The target is a DUF6998 domain-containing protein from Micrococcaceae.

Target sequence: MTTDQAARLAMLTNHELLEMPYALLVELKRRCIIRTADLVGGVGEHLAWRMYGGVLASNGNKAYDLTDPGDRLIQVKARVASRGEGSLKIGLRSTDGFDACLVLLLDPQTLRPLMAREVSQEGVLGMKARKRSLFISDFRAAGIDVLDRASYAWEAVGRDG

Starting binder: SLALALRIAQTFFIILTQKDDDDEDDEDVDEEALFEKKMKIYRKFAKLVLNGKFKKARKLLRKKYGNKYTIIYEMLDEAEAQ

Structure prediction before any mutation:
């Protein structure tokens, strides 16, 4: 926590501090950074949009999250590093609704990307042929490393605020 | 310190807003009810941490989530060492 952040927080009452997470969600929704109360998933989708461009799917679409400018259907899966990567499951119920999957691991304190991998539908099918359940650790060497792009997108969010 | 206590509470909030692997089913879960349930736990935990009651906060975390969120335990350890 920076000295400036500490000074700002010290100005708040205990009740304001306890209510701050709810206010955070309201403000992030107002800024169109998230669309629901799913903070981590919402930030993941927003980062993907900054990375790829294109159009975010409606909240009712469960097959993919983003259509990029080249008409690729992108599924986005984001987890925070709350425990060991071999215990952070990536839920993929269906793989026939997207062309590629972006897998993000985010820092639970800053939401900065720690890992970002773009894996084709075929790549995901290959992984699932070998394992019933996929975890963040399975994606460390999969597909294309796009961490630099995700990190740049994360920094751009910070500049807009 | 207050800064560390707030960081623990914020980190726990962020973790709770994410679907857990125990919630992996694709059923039509009432997400609003699930969110409010998690926020009740968050408020109890945050109150304990902000009042410096780190041992009680640890007991609450273990009761509700076992050993799932190792980073929170590490941060609580840091807070208790200060």
């Amino acid at each position: 926590m920076t000295t400036d952040q500490a000074a700002r927080l010290a100005m708040l009452t205990n009740h304001e501090l306890l209510e701050m997470p709810y206010a955070l969600l309201v403000e992030l929704k107002r800024r169109c950074i998230i669309r629901t109360a799913d903070l981590v998933g919402g930030v993941g989708e927003h980062l993907a949009w900054r990375m790829y461009g294109g159009v975010l799917a409606s909240n009712g679409n469960k097959a993919y999250d983003l259509t990029d400018p080249g008409d690729r259907l992108i599924q986005v899966k984001a987890r925070v590093a709350s425990r060991g990567e071999g215990s952070l499951k990536i839920g993929l119920r269906s793989t026939d609704g997207f062309d590629a999957c972006l897998v993000l691991l985010l820092d639970p304190q800053t939401l900065r990307p720690l890992m970002a991998r773009e894996v084709s539908q075929e790549g995901v099918l290959g992984m699932k042929a070998r394992k019933r359940s996929l975890f963040i650790s399975d994606f460390r060497a999969a597909g294309i490393d796009v961490l630099d792009r995700a990190s740049y997108a994360w920094e751009a969010v910070g500049r807009d605020g | 310190s207050l800064a560390l206590a707030l960081r623990i509470a914020q980190t726990f909030f962020i973790i709770l807003t994410q679907k857990d692997d125990d919630d992996e089913d694709d059923e039509d879960v009432d997400e609003e009810a699930l969110f409010e349930k998690k926020m009740k736990i968050y408020r109890k935990f945050a109150k304990l941490v902000l009042n410096g009651k780190f041992k009680k906060a640890r007991k609450l975390l273990r009761k509700k989530y076992g050993n799932k969120y190792t980073i929170i335990y590490e941060m609580l350890d840091e807070a208790e060492a200060q």

All structures and binding outcomes here are predictions from modelling, not measurements.

## Mutant 1

In the binder, Ile71 rests against the target's Ser82 and Pro108, Met75 grazes its Gln109, and Glu32 has no steady partner. Is Glu32Asp/Ile71Pro/Met75Ala predicted to help or harm binding?

It harms, so the starting design stays. The model cannot place this mutant reliably. Proline lacks a backbone NH and may distort the helix beside the target's Ser82.

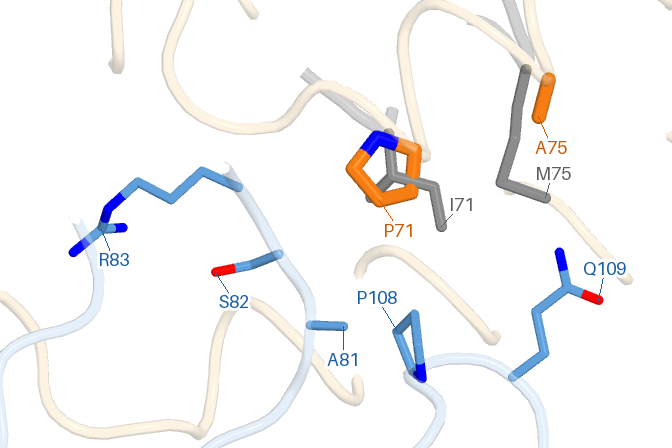
Ile71Pro/Met75Ala near Ser82, Pro108 and Gln109, with old side chains gray, new ones orange and target residues blue. In every panel, a dashed line is a polar contact in that particular model; the discussion ignores those that don't recur across predictions.

## Mutant 2

Binder Phe35 lies against the target's Tyr22, Leu25 and Ala37, Thr70 shares a backbone hydrogen bond with its Ser82, and Ala3 brushes its Met1. Should Ala3Asp/Phe35Thr/Thr70Val hold on as well as before?

No, predicted binding weakens, and the mutant is dropped. No dependable complex emerges. Threonine probably cannot cover the hydrophobic patch as the ring does, though any of the mutations could contribute.

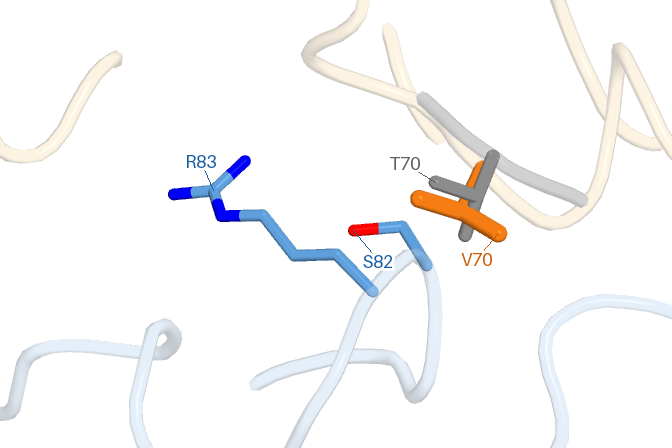
Thr70Val beside the target's Ser82 and Arg83.

## Mutant 3

The binder's Leu6 meets target Leu9 and Leu17, its Lys47 skims target Leu18, and its Ile71 meets target Ser82 and Pro108. Which way does Leu6Val/Lys47Asn/Ile71Val push predicted binding?

Upward, making this the best design so far. Val6 keeps the same partners and Asn47 stays peripheral. Val71 gives up target Pro108 but hydrogen-bonds to Ser82, backbone to backbone, while binder Gln18 gains a bond to the target's Ala78 backbone. Smaller side chains may let the binder settle closer.

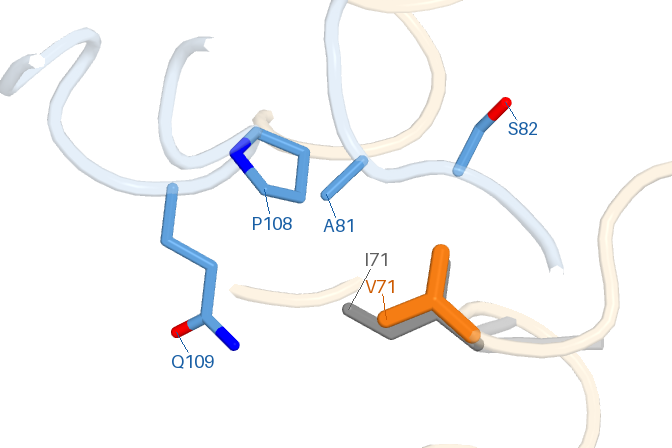
Ile71Val near the target's Ser82 and Pro108.

## Mutant 4

Binder Ile15 touches the target's Ser82, Phe35 its Leu25, and Lys68 its like-charged Arg83. Does Ile15Phe/Phe35Ile/Lys68Asp help or harm in the model?

It harms and is discarded. Phe15 additionally reaches target Val80 and Pro108, Ile35 trades target Leu25 for Tyr22 and Ala37, and Asp68 forms no salt bridge. Binder Arg7 loses its hydrogen bond to target Gln109, and binder Thr11 loses its contacts, suggesting that the first helix is displaced.

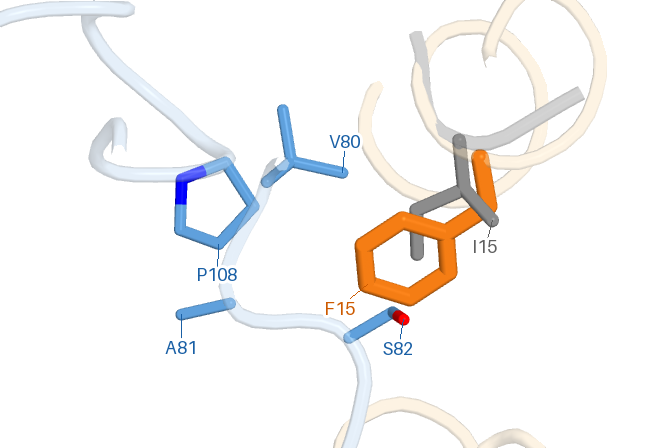
Ile15Phe among the target's Val80, Ser82 and Pro108.

## Mutant 5

Binder Arg43 hydrogen-bonds to the target's Tyr22, while Gln10 and Ala46 only graze its Met1 and Leu18, respectively. Is Gln10Met/Arg43Trp/Ala46Ile expected to hold on as well?

No, less well, so it is set aside. Met10 reaches target Pro21, and Trp43 and Ile46 both press on target Leu18. Binder positions 39 and 43 lose target Tyr22, perhaps because the added bulk props their helix away.

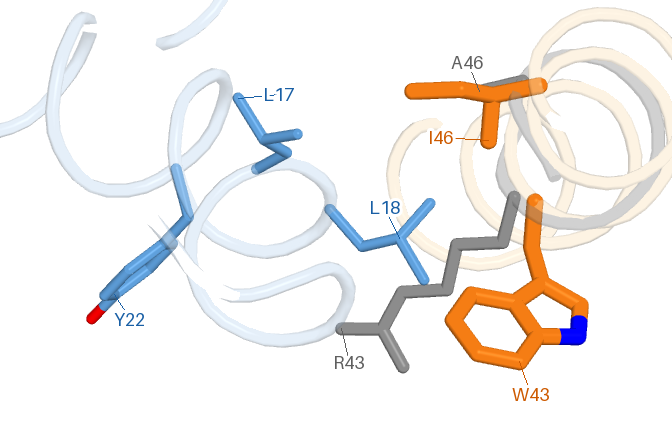
Arg43Trp/Ala46Ile by the target's Leu17, Leu18 and Tyr22.

## Mutant 6

Binder Met39 leans on the target's Tyr22, Ala46 skims its Leu18, and Thr70 bonds to its Ser82 backbone. Where does Met39Tyr/Ala46Tyr/Thr70Leu send predicted binding?

Downward, and the best design so far stands. Leu70 keeps the backbone bond, Tyr39 bonds to the target's Leu18 backbone, and Tyr46 covers its Leu17 and Leu18. Binder Arg43 loses its bond to target Tyr22, so crowding again seems plausible.

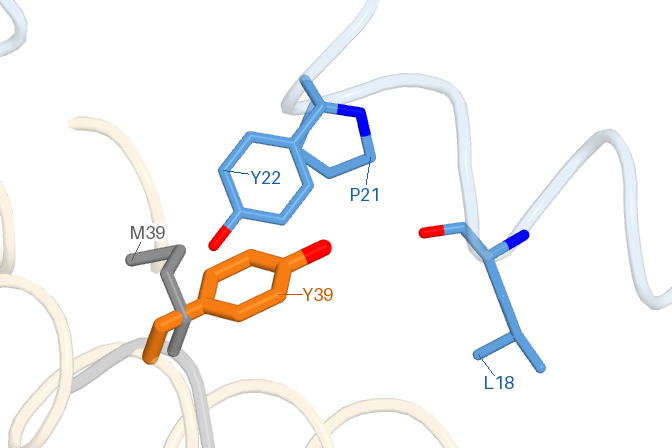
Met39Tyr near the target's Leu18, Pro21 and Tyr22.

## Mutant 7

Binder Thr17 brushes target residues 37 to 40, and Glu24 brushes the target's Lys89 and Arg93. Binder Arg43 bonds to target Tyr22, and Leu50 touches target Leu17 and Leu18. Is Thr17Glu/Glu24Lys/Arg43Leu/Leu50Ile a predicted help or harm?

Neither, really, and it is not kept. Glu17 bonds to the target's Leu39 backbone but approaches its like-charged Asp38, as Lys24 does its Arg93. Leu43 loses the hydrogen bond, and Ile50 keeps both partners. Gains and losses may cancel.

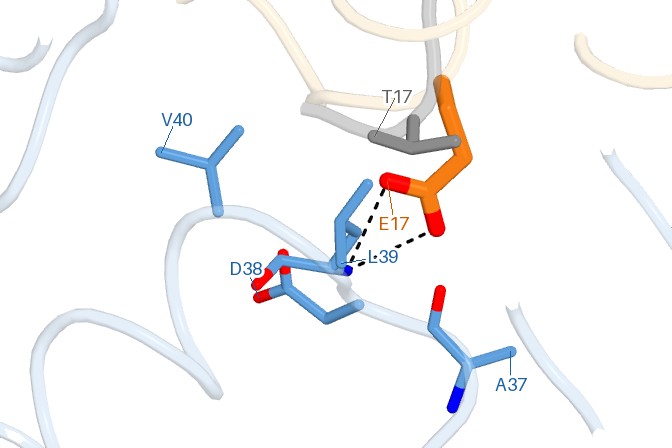
Thr17Glu beside the target's Asp38, Leu39 and Val40.

## Mutant 8

Binder Arg7 hydrogen-bonds to the target's Gln109, and Ile14 loosely borders its Leu39, Val80, Pro108 and their neighbors. Binder Leu4 and Asp23 have no steady partners. Should Leu4Phe/Arg7Lys/Ile14Val/Asp23Glu hold on as well?

Yes, and even better by prediction, so it becomes the best design so far. Val14 nestles against target Leu39 and Pro108, perhaps fitting better for being shorter. Lys7 touches target Gln109 without the bond, Phe4 and Glu23 remain unengaged, and binder Asp20 gains a salt bridge to target Arg83.

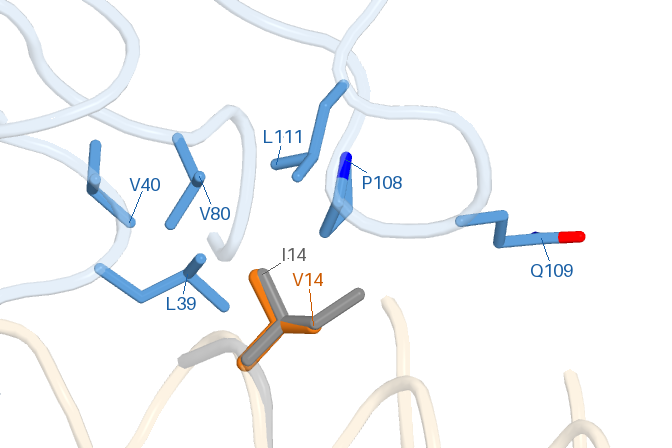
Ile14Val among the target's Leu39, Val80 and Pro108.

## Mutant 9

Binder Val14 sits against the target's Leu39 and Pro108, while Glu27 grazes its Arg93 and Asn51 its Asn14. In which direction does Val14Arg/Glu27His/Asn51Leu move predicted binding?

Sharply downward, so it is dropped. Arg14 bonds to the backbone of target Pro108 and Gln109 and touches Leu111, but neighboring binder residues lose contacts. His27 and Leu51 remain marginal. A long, charged side chain probably suits this hydrophobic site poorly.

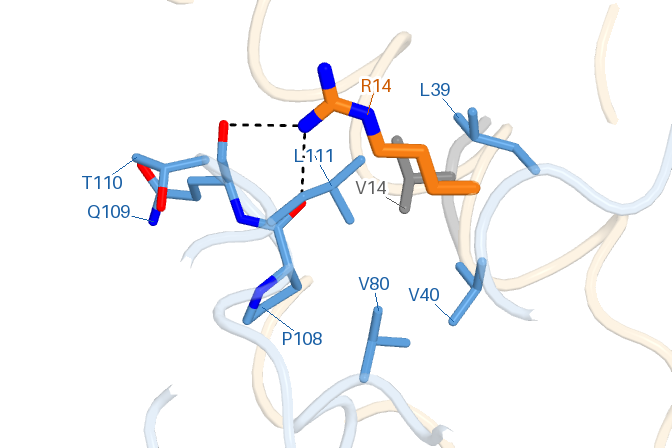
Val14Arg near the target's Pro108, Gln109 and Leu111.

## Mutant 10

Binder Ile15 contacts the target's Ser82, Lys68 lies against its Arg83, and Tyr69 brushes both. Would Ile15Lys/Lys68Phe/Tyr69Leu help or harm the modelled binding?

It harms greatly and is discarded. The binder's position becomes uncertain, leaving no contacts to interpret. Lys15 may be unwelcome near the target's positive Arg79 and Arg83.

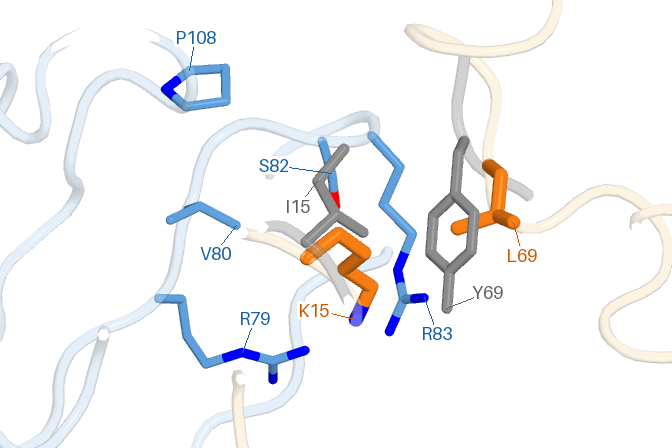
Ile15Lys/Tyr69Leu near the target's Arg79, Ser82 and Arg83.

## Mutant 11

Binder Ala3 touches the target's Met1 and Ala6, Thr17 touches its Leu39, and Gln10 has no steady partner. Does Ala3Leu/Gln10Met/Thr17Ile hold on as well in the model?

Yes, and even better, giving a new best design so far. Leu3 contacts target Met1 and Leu9, Met10 target Pro21, and Ile17 target Leu39. Nonpolar side chains plausibly suit these nonpolar partners. Gln10Met also appeared in the weaker mutant 5, so it guarantees nothing by itself.

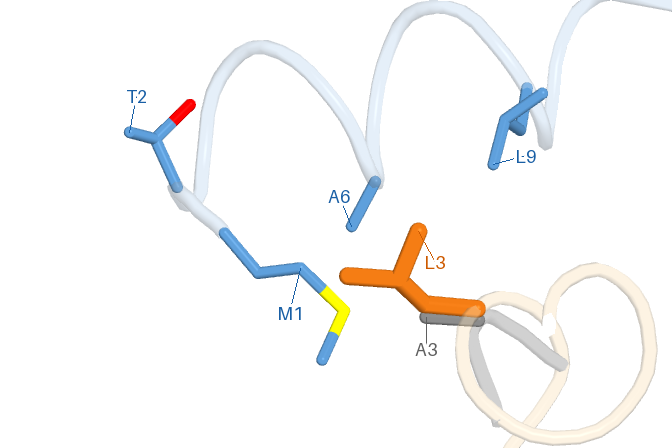
Ala3Leu by the target's Met1, Ala6 and Leu9.

## Mutant 12

Binder Leu3 and Lys7 touch the target's Met1, with Leu3 also reaching its Leu9. Binder Val14 meets target Pro108, and Val71 target Ser82. Which way does Leu3Ala/Lys7Ser/Val14Ile/Val71Ile push predicted binding?

Downward, so it is not kept. Ala3 loses target Leu9, Ser7 only grazes target Gln109, and Ile14 sits loosely. Ile71 regains target Pro108, but binder Gln18 loses its bond to target Ala78. Undoing several earlier mutations seems to loosen the fit.

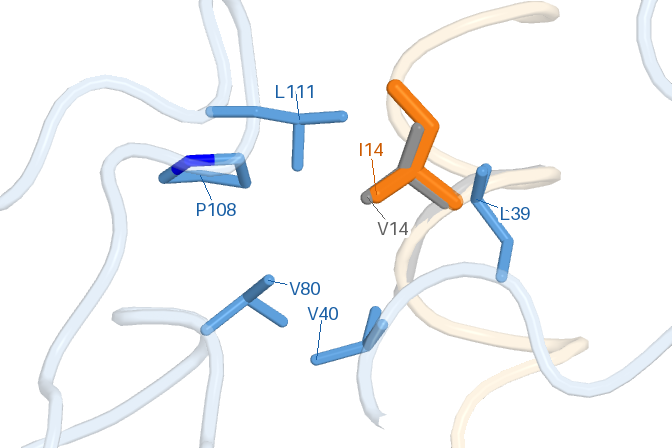
Val14Ile among the target's Leu39, Val80 and Pro108.

## Mutant 13

Binder Phe35 covers the target's Tyr22, Leu25 and Ala37, Met39 its Pro21 and Tyr22, and Thr70 bonds to its Ser82 backbone. Is Phe35Tyr/Met39Ile/Thr70Asn predicted to help or harm?

It harms badly and is dropped. Asn70 keeps the backbone bond, but Ile39 disengages and Tyr35 leaves target Tyr22, as do the hydrogen bonds from binder Glu36 and Arg43. Losing the grip around that tyrosine is the likely cost.

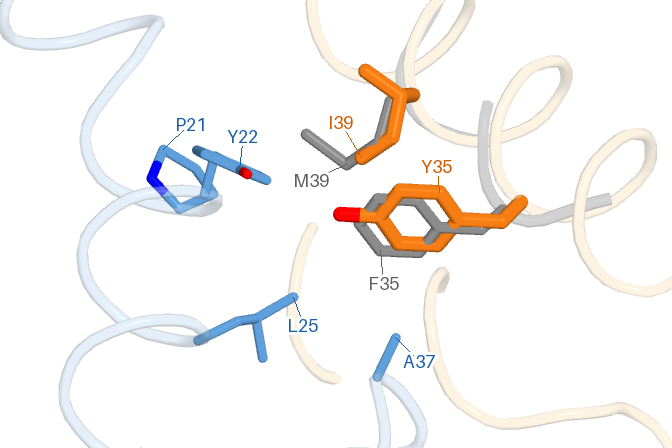
Phe35Tyr/Met39Ile by the target's Pro21, Tyr22 and Leu25.

## Mutant 14

Binder Val71 touches the target's Ser82 and bonds to its backbone, while Leu16 and Leu48 have no steady partners. Should Leu16Ile/Leu48Lys/Val71Ala hold on as well?

Yes, predicted binding improves, and this becomes the best design so far. Ala71 keeps both interactions, and Ile16 and Lys48 stay unengaged. Binder Tyr69 now meets target Ser82, and binder Val6 meets target Met20. A small residue at 71 may permit a closer approach.

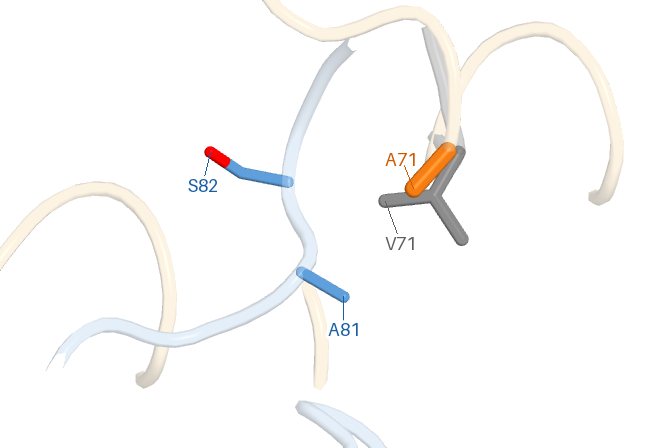
Val71Ala beside the target's Ala81 and Ser82.

## Mutant 15

Binder Gln18 touches the target's Val40 and hydrogen-bonds to its Arg79 and the backbone of its Ala78 and Val80. Binder Ile17 skims target Ala37 and Leu39, and Ala71 holds target Ser82. Where does Ile17Thr/Gln18His/Ala71Asn take predicted binding?

Far downward, so it is discarded. His18 bonds to target Asp38 and Ala78 but loses Arg79 and Val80, probably because its ring cannot mimic glutamine's flexible amide. Thr17 merely brushes target Asp38. Asn71 keeps target Ser82, though binder Tyr69 loses it.

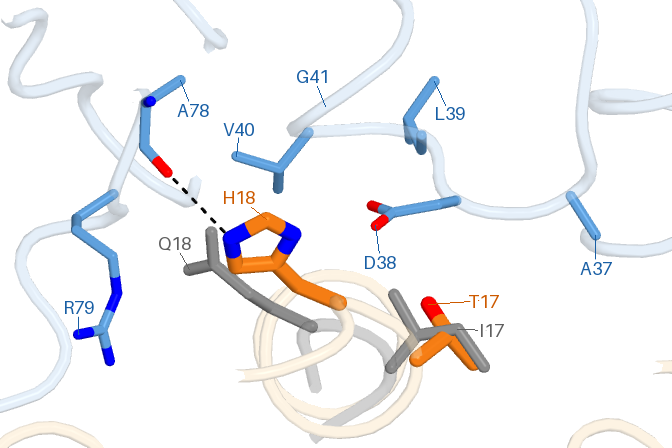
Ile17Thr/Gln18His near the target's Asp38, Val40, Ala78 and Arg79.

## Mutant 16

Binder Leu2 lies on the target's Leu9 and Ala10, Leu50 on its Leu18, and Glu24 grazes its Lys77 and Arg93. Does Leu2Met/Glu24Ser/Leu50Ile help or harm in the model?

Neither, really, and the best design so far stands. Met2 only skims target Leu17, Ser24 stays marginal, Ile50 shifts to target Leu17, and binder Met10 gains target Met20. These edge positions appear tolerant.

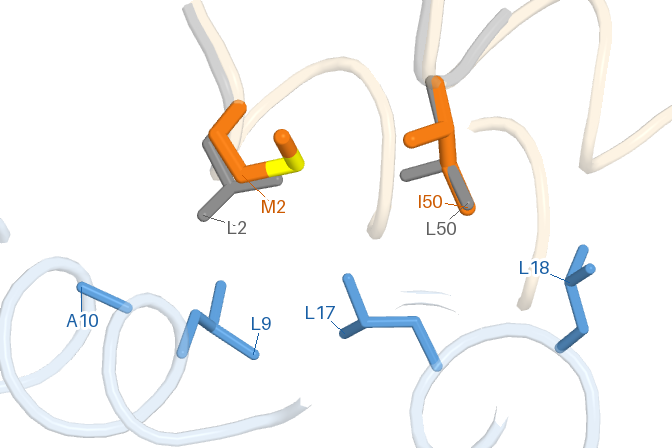
Leu2Met/Leu50Ile near the target's Leu9, Ala10, Leu17 and Leu18.

## Mutant 17

Binder Phe13 covers the target's Pro21 and Leu25, and Phe35 its Tyr22 and Leu25. Binder Ala46 brushes target Leu18, and Tyr69 meets target Ser82. Is Phe13Lys/Phe35Arg/Ala46Leu/Tyr69Phe expected to hold on as well?

No, much less well, and it is dropped. The model finds no trustworthy arrangement. Replacing both rings with charged side chains probably spoils the hydrophobic contact around target Leu25.

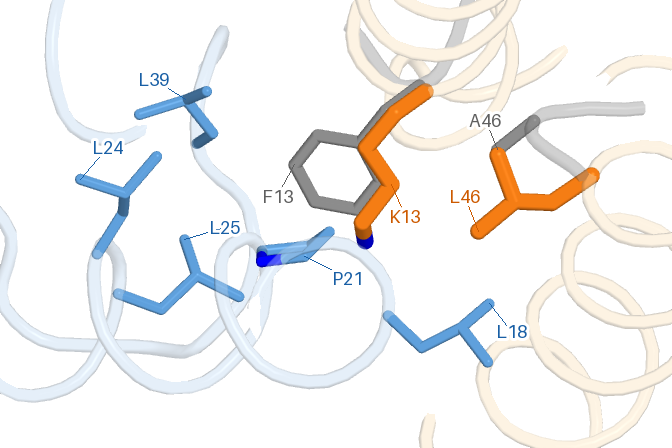
Phe13Lys/Ala46Leu near the target's Leu18, Pro21 and Leu25.

## Mutant 18

Binder Gln18 bonds to target residues 78 to 80, Phe35 covers the target's Tyr22 and Leu25, and Arg43 bonds to that tyrosine. Which way does Gln18Ile/Phe35Leu/Arg43Phe push predicted binding?

Steeply downward, so it is not kept. Its placement is unreliable. Neither new side chain at 18 or 43 can form the old hydrogen bonds. Position 18 seems the likelier culprit, since mutant 7 tolerated leucine at 43, but losing the ring at 35 may also matter.

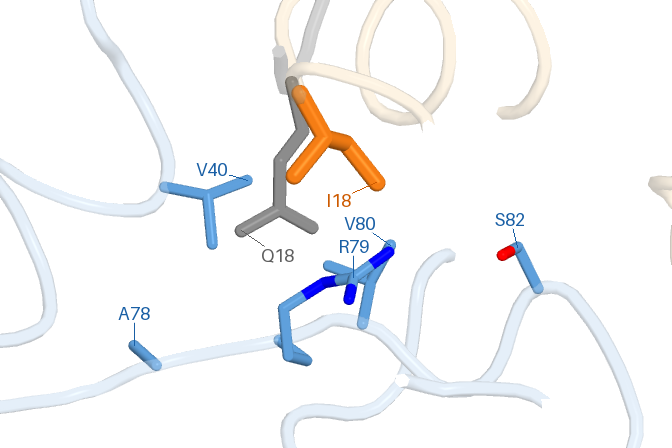
Gln18Ile by the target's Val40, Ala78, Arg79 and Val80.

## What the target favors

The best design overall is mutant 14, which also carries the mutations of mutants 3, 8 and 11. It is predicted to bind far better than the start, with a confidently modelled interface.

Final binder: SLLFAVKIAMTFFVIIIQKDDDEEDDEDVDEEALFEKKMKIYRKFANKVLNGKFKKARKLLRKKYGNKYTAIYEMLDEAEAQ

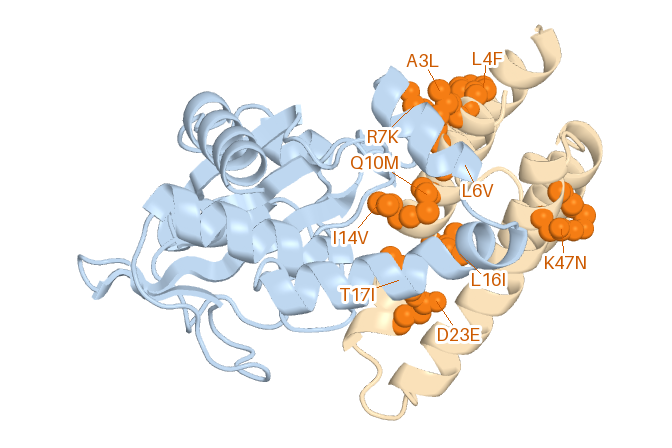
The final complex, with the target pale blue, the binder pale orange and side chains that differ from the start as orange spheres.

Mutations always came in groups, so single-position lessons are inferences. The predictions favor nonpolar cover over the target's Pro21, Tyr22 and Leu25, supplied by binder Met10, Phe13, Phe35, Met39 and Tyr42, with Glu36 and Arg43 hydrogen-bonding to the tyrosine. Every mutant that replaces Phe35 fares worse. Binder Leu2, Val6 and Leu50 extend this cover along the target's nearby helices.

Around the target's Pro108, the predictions favor compact residues: binder Thr11, Val14 and Ile15. They favor glutamine at binder position 18, bonding to target residues 78 to 80, and backbone pairing of binder positions 70 and 71 with target Ser82, with a small nonpolar residue at 71. Binder Asp20, Asp25 and Glu27 form salt bridges with the target's Arg83, Arg93 and Lys62, respectively.

The predictions argue against positive charge at binder positions 13, 14, 15 and 35, bulk at 46, proline or asparagine at 71, and replacing Gln18.